A small binder has to cover a protein's exposed hydrophobic groups without stranding the polar ones among them, and an open strand edge adds backbone atoms that need hydrogen-bond partners. The target here, a thioesterase family protein from Actinomycetes, poses both problems to a 65-residue minibinder. All structures and outcomes below are computed rather than measured, with changes in binding inferred from each variant's predicted interface.

Target sequence: MGRWRLGLFTAEHHLAYYSELREGDSFSVHARVLDRSDKAVHMMTFLLDRERDRLSNTLEILLVHVDLEQRRATPLPRDIATALDGFLAMSAALGWDAPTCGAMRIRR

Starting design: DEALIKLAAKALVKMLKKGSEENSPAVMGKVAKLLKEAQEEAKKNGRVVTSYSKEPIEVEVEEEQ

Computed backbone of the complex, before any changes:
């Protein structure tokens, strides 16, 4: 993998706030991959408030890979696509459903 | 908002570069517990704020050294 630049933009996102996180608070971000196509990733992040040991928010997001020079959606590199498939399998094996909004999916 | 979107993109890059240690089954088990607690508190208090957007936000992430 070495050095690389990965251009991304959001196509859609859904944010659910459960509790407030203040500037400067300690937090951690955890993620699971829900789906991917040749060009896009559907994922969810969970932001944990480490000060209060609680979930602050979830962010469901569609990220699209773009060519930085052409600024156009472009296929993910093969090794990245392979890694995403591994993360997808890990997510599927967790045994609980991500709290998706139901309106977001990768269009093929 | 945009800050959270950038954190999500960085989390993806971190997973691709370093693997998913921070998202191991054990860690995600704790995440699931905290998620259940947050959802139950939201049901009791009605305190959850949601937003949905289809407006693109550009996020550029570089791995450079």
């Amino acid at each position: 993998m070495g050095r690389w630049r990965l251009g991304l933009f959001t196509a859609e996102h859904h944010l659910a706030y459960y509790s407030e996180l203040r500037e400067g608070d300690s937090f951690s971000v955890h993620a699971r991959v829900l789906d991917r196509s040749d060009k896009a990733v559907h994922m969810m992040t969970f932001l944990l408030d480490r000060e209060r040991d609680r979930l602050s928010n979830t962010l469901e997001i569609l990220l699209v890979h773009v060519d930085l020079e052409q600024r156009r959606a472009t296929p993910l590199p093969r090794d990245i696509a392979t890694a995403l498939d591994g993360f997808l399998a890990m997510s599927a094996a967790l045994g609980w459903d991500a709290p998706t909004c139901g309106a977001m999916r990768i269009r093929r | 908002d945009e800050a959270l979107i950038k954190l999500a993109a960085k989390a993806l890059v971190k997973m691709l570069k370093k693997g998913s240690e921070e998202n191991s089954p054990a860690v995600m088990g704790k995440v699931a517990k905290l998620l259940k607690e947050a959802q139950e508190e939201a049901k009791k208090n009605g305190r959850v704020v949601t937003s949905y957007s289809k407006e693109p936000i550009e996020v550029e992430v570089e791995e450079e050294q």

The binder lays two helices on the target and pairs two strands with it. Each step alters the working design, meaning the best so far, and is compared with it.

## Step 1: Positions 23 and 57

N23I/I57N replaces binder N23, which touches target H30 and hydrogen-bonds to the backbone of target A31, and binder I57, which pairs with target T10. In a word, the prediction is neutral. I23 trades that bond for contact with target M90 and S91, perhaps an even exchange, while N57 keeps the backbone pairing. The working design is unchanged.

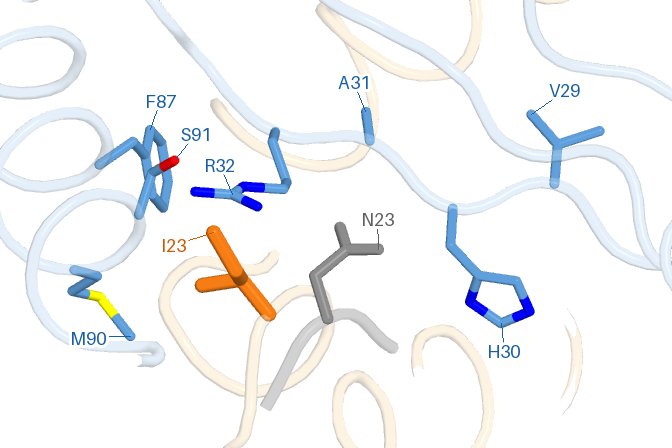
N23I near target H30, A31, M90 and S91, with the old side chain gray, the new one orange and target residues blue. In every panel, a dashed line is a polar contact in that particular model; the description keeps to bonds found in a majority of the models.

## Step 2: The first helix and two loops

In D1Q/I5V/N23G/V48T, binder D1 grazes target L15, I5 rests on target T10, H13 and I61, N23 bonds to target A31, and V48 touches target Y18. Predicted binding worsens, and the changes are dropped. Q1 and V5 keep the old partners, but G23 loses its bond and T48 leaves Y18, making the loops the likelier cause.

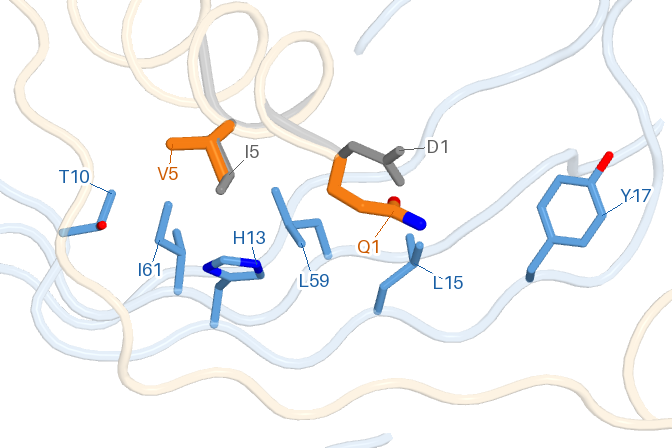
I5V and D1Q beside target T10, H13, L15 and I61.

## Step 3: Helices and strands together

L16G/A32L/V49I/E62Y alters binder residues facing target I80 and L84, W96, Y17 and R5, respectively. Relative to the working design, the variant is an equivalent binder in the model, and is not kept. G16 gives up most of its packing and Y62 loses a salt bridge to R5, while I49 adds side-chain contact with Y17. Gains and losses may cancel.

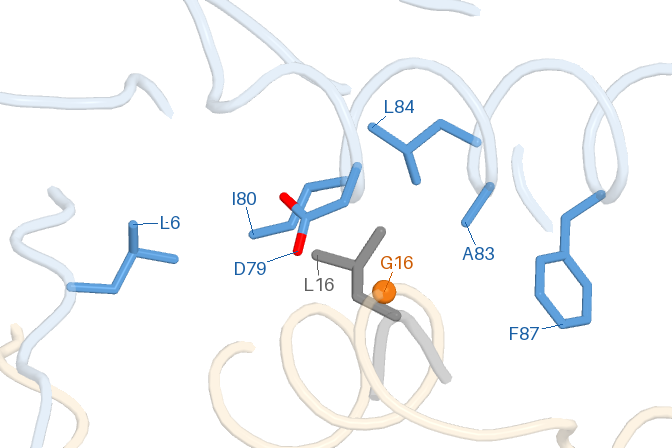
L16G opposite target I80, A83 and L84.

## Step 4: The loop between the helices

S20W/N23L replaces binder S20, which lies against target F87 and M90, and again N23, the partner of target A31. The model suggests that this hinders recognition, so it is discarded. W20 only skims F87 and M90, which L23 now contacts, and the loop's hydrogen bonds to target H30 and A31 disappear. Extra hydrophobic bulk apparently fits this loop poorly.

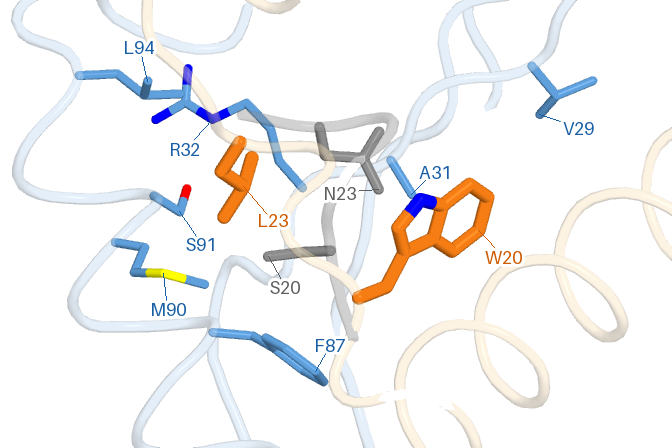
N23L and S20W near target A31, F87 and M90.

## Step 5: One position in each helix

L16A/K30L removes binder L16, which covers target I80 and L84, and K30, which forms a salt bridge with target D53. The computed verdict is neutral, leaving the working design in place. A16 still reaches I80, and binder L12 gains target L8 and V41, possibly compensating. L30 cannot pair with D53, so that bridge seems dispensable here.

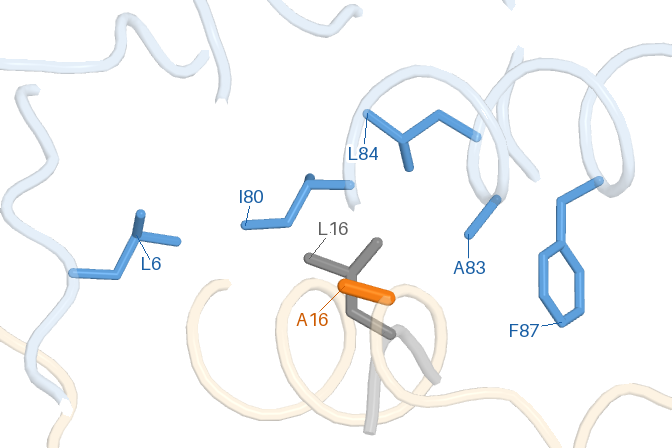
L16A facing target I80, L84 and F87.

## Step 6: Positions 23 and 31

N23Q/V31M lengthens binder N23, bonded to target A31, and V31, seated on target H30 and F46. Predicted binding holds, and neither change is adopted. M31 keeps both partners, while Q23 bonds instead to the backbones of target V33 and F87, plausibly replacing what is lost.

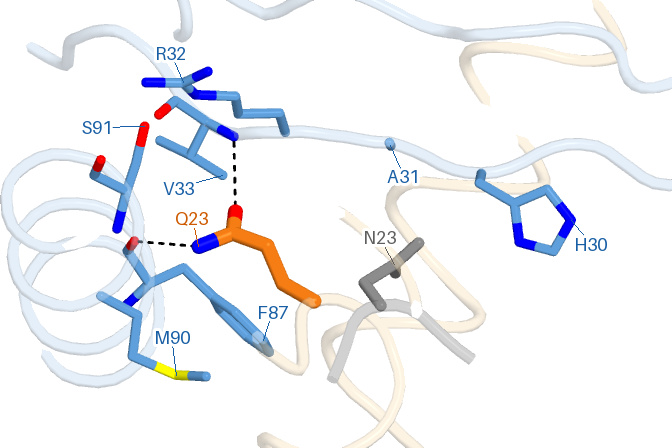
N23Q among target A31, R32, V33 and F87.

## Step 7: The second helix and second strand

A32P/E60Q changes binder A32, next to target W96, and E60, which touches target L68 and forms a salt bridge with target R5. The result is a poorer binder by prediction, and is set aside. Q60 still hydrogen-bonds to R5 and P32 still meets W96, but neighbouring binder residues lose target H30 and D53. Proline lacks the amide hydrogen that a helix needs, so distortion is a reasonable suspicion.

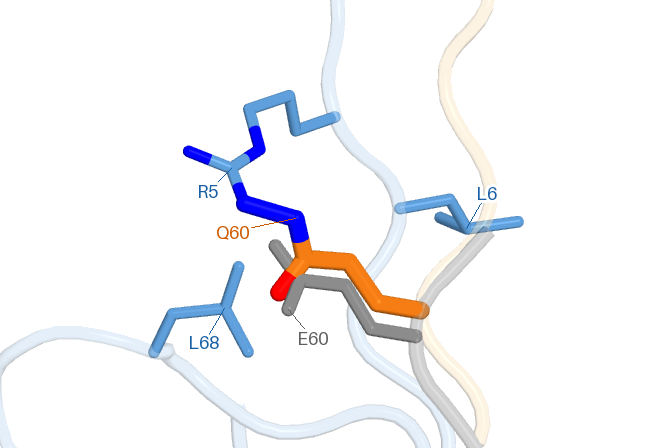
E60Q beside target R5 and L68.

## Step 8: Positions 20 and 63

S20P/E63V replaces binder S20, against target F87 and M90, and E63, which pairs with and leans on target W4. The model suggests enhanced recognition, and this becomes the working design. P20 keeps both contacts and may stiffen the loop. V63 retains the pairing and reaches target L6, as suits a nonpolar, strand-favouring residue. Either change could be responsible.

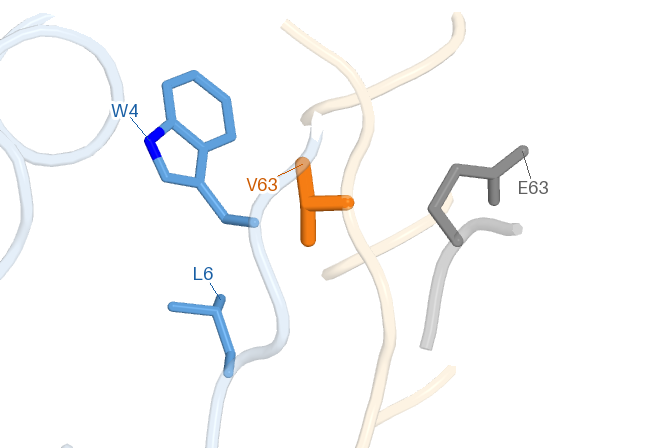
E63V at target W4 and L6, with the old binder laid onto the new pose.

## Step 9: Positions 5 and 49

I5V/V49I shortens binder I5, on target T10, H13 and I61, and extends V49, whose backbone pairs with target Y17. In a word, the prediction is better, and both are carried forward. V5 keeps its partners, binder A8 gains target I61, and I49 adds packing against the Y17 side chain. Both changes appeared earlier without a net gain, so their value may depend on the accompanying changes.

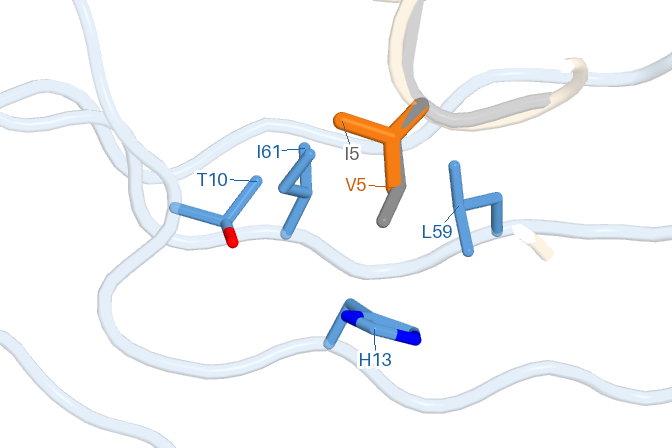
I5V against target T10, H13 and I61.

## Step 10: Positions 23 and 51

N23S/S51H alters binder N23, bonded to target A31, and S51, paired with target L15. Computed binding holds, so the working design stays. Serine's hydroxyl preserves the bond to A31, and H51 keeps a pairing made through the backbone, which probably explains the tolerance.

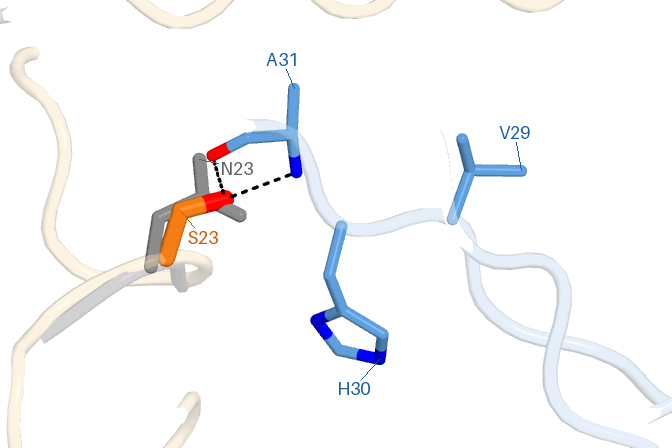
N23S beside target V29, H30 and A31.

## Step 11: Around the second helix

In N23A/L35I/A38E/E58L, binder N23 bonds to target A31, L35 sits among target L55, W96 and P99, A38 touches target Y18 and L55, and E58 forms a salt bridge with target R71. The model makes this a poorer binder, and it is dropped. I35 adds target F46 and E38 gains a bridge to target R54, but the bonds to A31 and R71 vanish. Those losses may outweigh the gains, though no change is isolated.

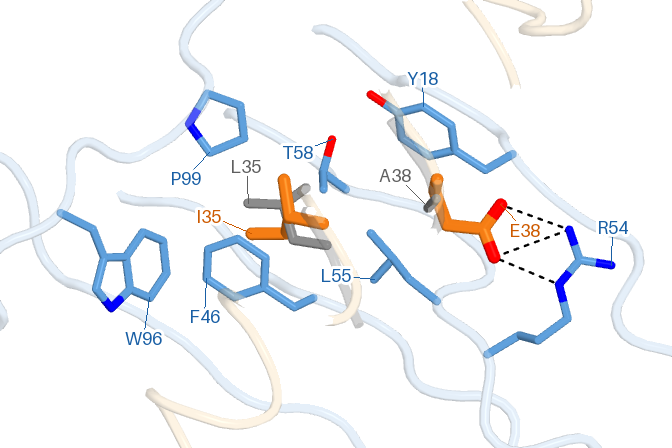
L35I and A38E among target Y18, F46, R54, L55 and W96.

## Step 12: Position 35 and the tail

L35A/Q65E replaces binder L35, in its cluster with target L55, W96 and P99, and Q65, which pairs with target G2 and touches target W4. The model suggests that recognition is greatly hindered, and the variant is discarded. A35 only brushes target F46 and L55, while E65 loses its pairing and W4. An emptied hydrophobic site is a plausible cause, although the tail may share the blame.

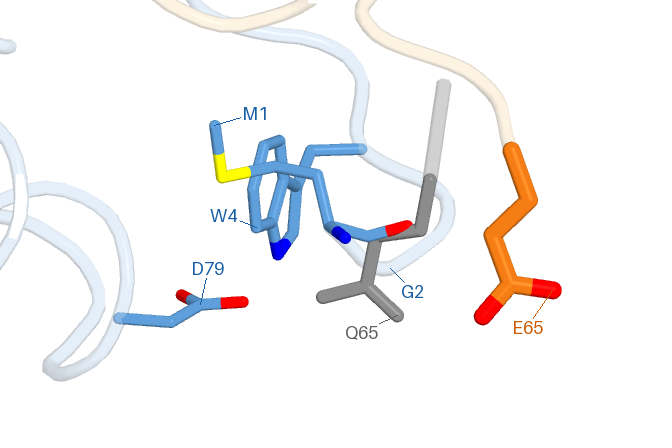
Q65E near target M1, G2 and W4.

## Step 13: Around the first strand

A11V/I49M/Y52F/E55Q includes binder A11 and E55, both marginal to the interface, and I49, on target Y17. Binder Y52 hydrogen-bonds to target E12 and touches target H14, C101, A103 and M104. The computed verdict is worse, and nothing is retained. V11 gains target V29 and M49 keeps Y17, but F52 loses the hydrogen bond along with C101, A103 and M104. The missing hydroxyl is the leading suspect.

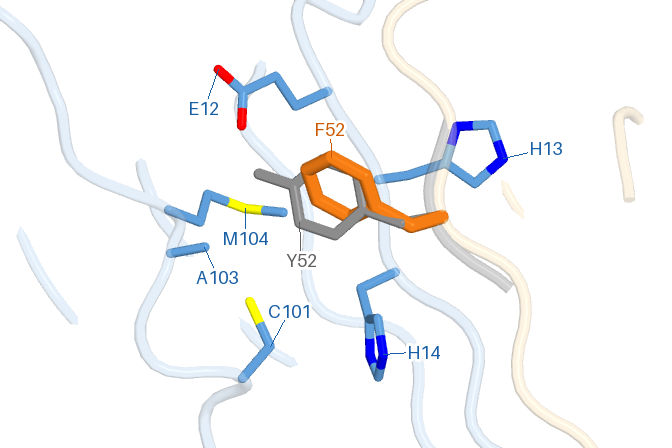
Y52F among target E12, H14, C101, A103 and M104.

## Step 14: Positions 16, 49, 57 and 63

L16A/I49V/I57V/V63E alters binder L16, now on target I80 and F87, I49 on target Y17, I57 paired with target T10, and V63 on target W4 and L6. Predicted binding worsens, so the working design stands. Backbone pairing survives, but side-chain packing against F87, Y17, W4 and L6 is lost. Since L16A was tolerated earlier, the reversions at 49 and 63 may matter more.

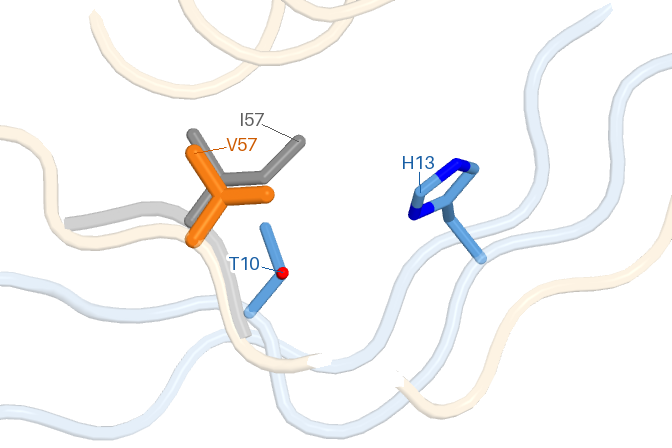
I57V beside target T10 and H13.

## Step 15: Positions 9 and 51

A9V/S51H enlarges binder A9, which scarcely reaches target L8 and L63, and S51, paired with target L15. The modelled variant is an equivalent binder and is not adopted. V9 settles against L63 while binder A8 loses target I61, perhaps offsetting it. H51 again preserves the pairing.

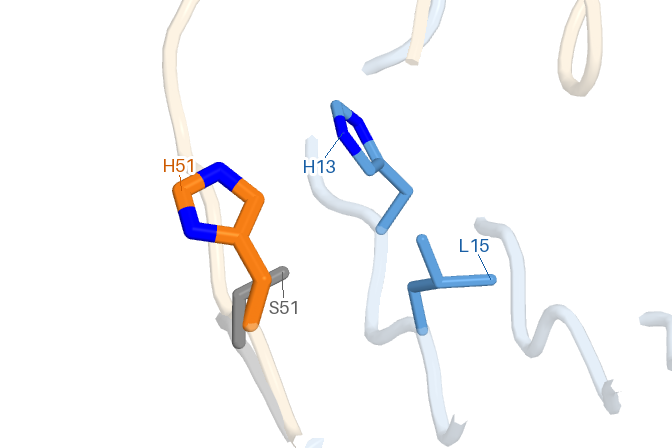
S51H alongside target H13 and L15.

## Step 16: Positions 39 and 56

Q39N/P56E changes binder Q39, against target Y18, and P56, loosely near target F9 and T10. The model suggests no real effect on recognition, and neither is kept. N39 hydrogen-bonds to Y18 and E56 meets F9, but binder I57 loses a hydrogen bond to T10, which may balance them.

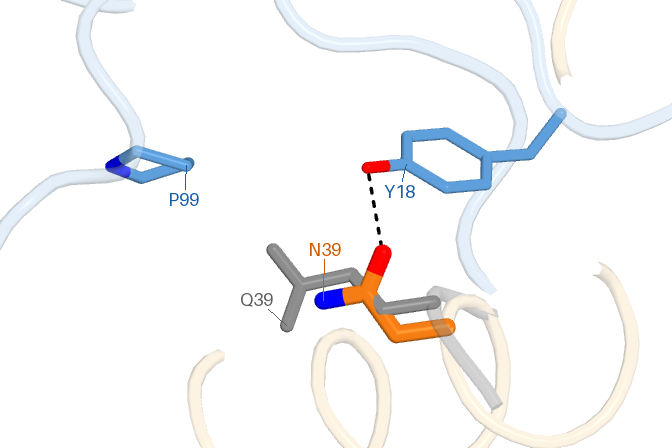
Q39N near target Y18 and P99.

## Step 17: Charges along the second strand

E58D/E64R alters binder E58, salt-bridged to target R71, and E64, resting on target R3. In a word, the prediction is neutral, and the working design stays. D58 preserves the bridge, while R64 brings a like charge close to R3. The contacts do not explain why this costs so little.

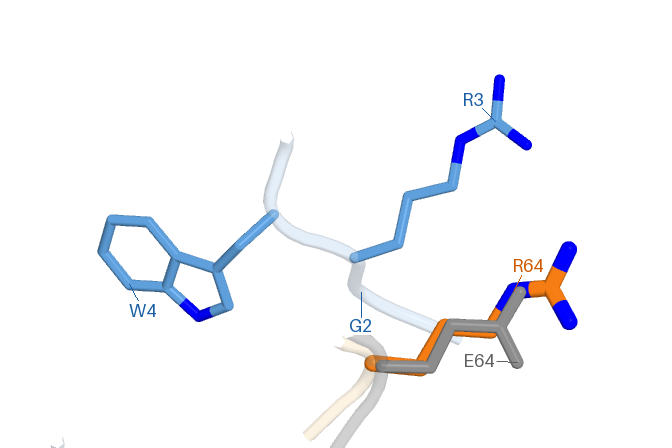
E64R beside target G2, R3 and W4.

## Step 18: Positions 9, 16, 23 and 60

A9V/L16I/N23S/E60V changes binder A9 near target L63, L16 on target I80 and F87, N23 bonded to target A31, and E60, which engages target R5 and L68. Predicted binding improves, and the variant becomes the working design. V9 packs against L63, I16 and S23 keep the contacts just named, and V60 retains L68 without the R5 salt bridge. A9V and N23S each appeared in neutral variants, hinting at I16, strand-favouring V60 or the combination.

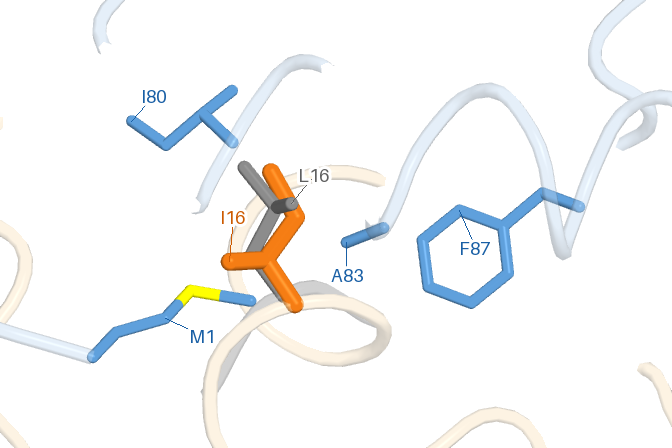
L16I facing target I80, A83 and F87.

## The resulting design

The best design overall comes from step 18 and carries I5V/A9V/L16I/S20P/N23S/V49I/E60V/E63V. Its interface is modelled with confidence, and its predicted binding is far better than that of the starting design.

Final sequence: DEALVKLAVKALVKMIKKGPEESSPAVMGKVAKLLKEAQEEAKKNGRVITSYSKEPIEVVVEVEQ

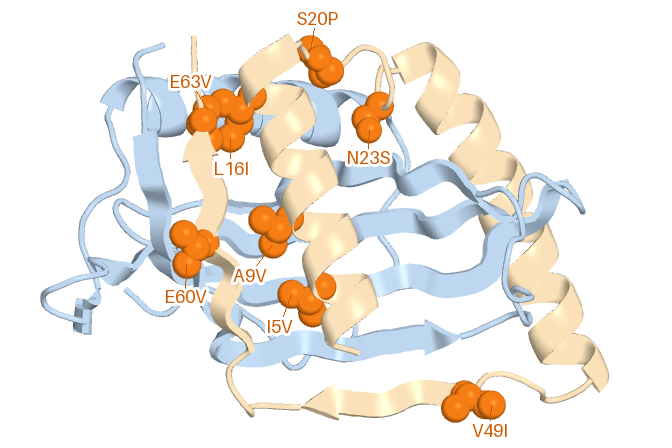
The whole final complex, with the target pale blue, the binder pale orange and side chains that differ from the start as orange spheres.

## What the target asks of a binder

The predictions favour continuous backbone pairing, with binder positions 49 to 53 along target H13 to Y17, and 57 to 63 along target W4 to T10. Branched nonpolar residues suit this edge: isoleucine at binder 49 against target Y17, and valine at 60 and 63 against target L68 and W4. Tyrosine is preferred at binder 52, where it can hydrogen-bond to target E12.

On the helices, the model favours aliphatic residues at binder 5, 9 and 16, facing target T10, L63 and I80, and a leucine-sized residue at 35 against target L55, W96 and P99. The connecting loop does well with proline at 20 and a small hydrogen-bonding residue at 23 for the backbone of target A31.

Salt bridges to target R5 and D53 appear negotiable. Because the changes came in groups, the warnings are inferences, but the predictions argue against tryptophan at binder 20, glycine or alanine at 23, proline within the second helix, loss of the hydroxyl at 52 and, above all, shrinking 35 while loosening the tail from target G2 and W4.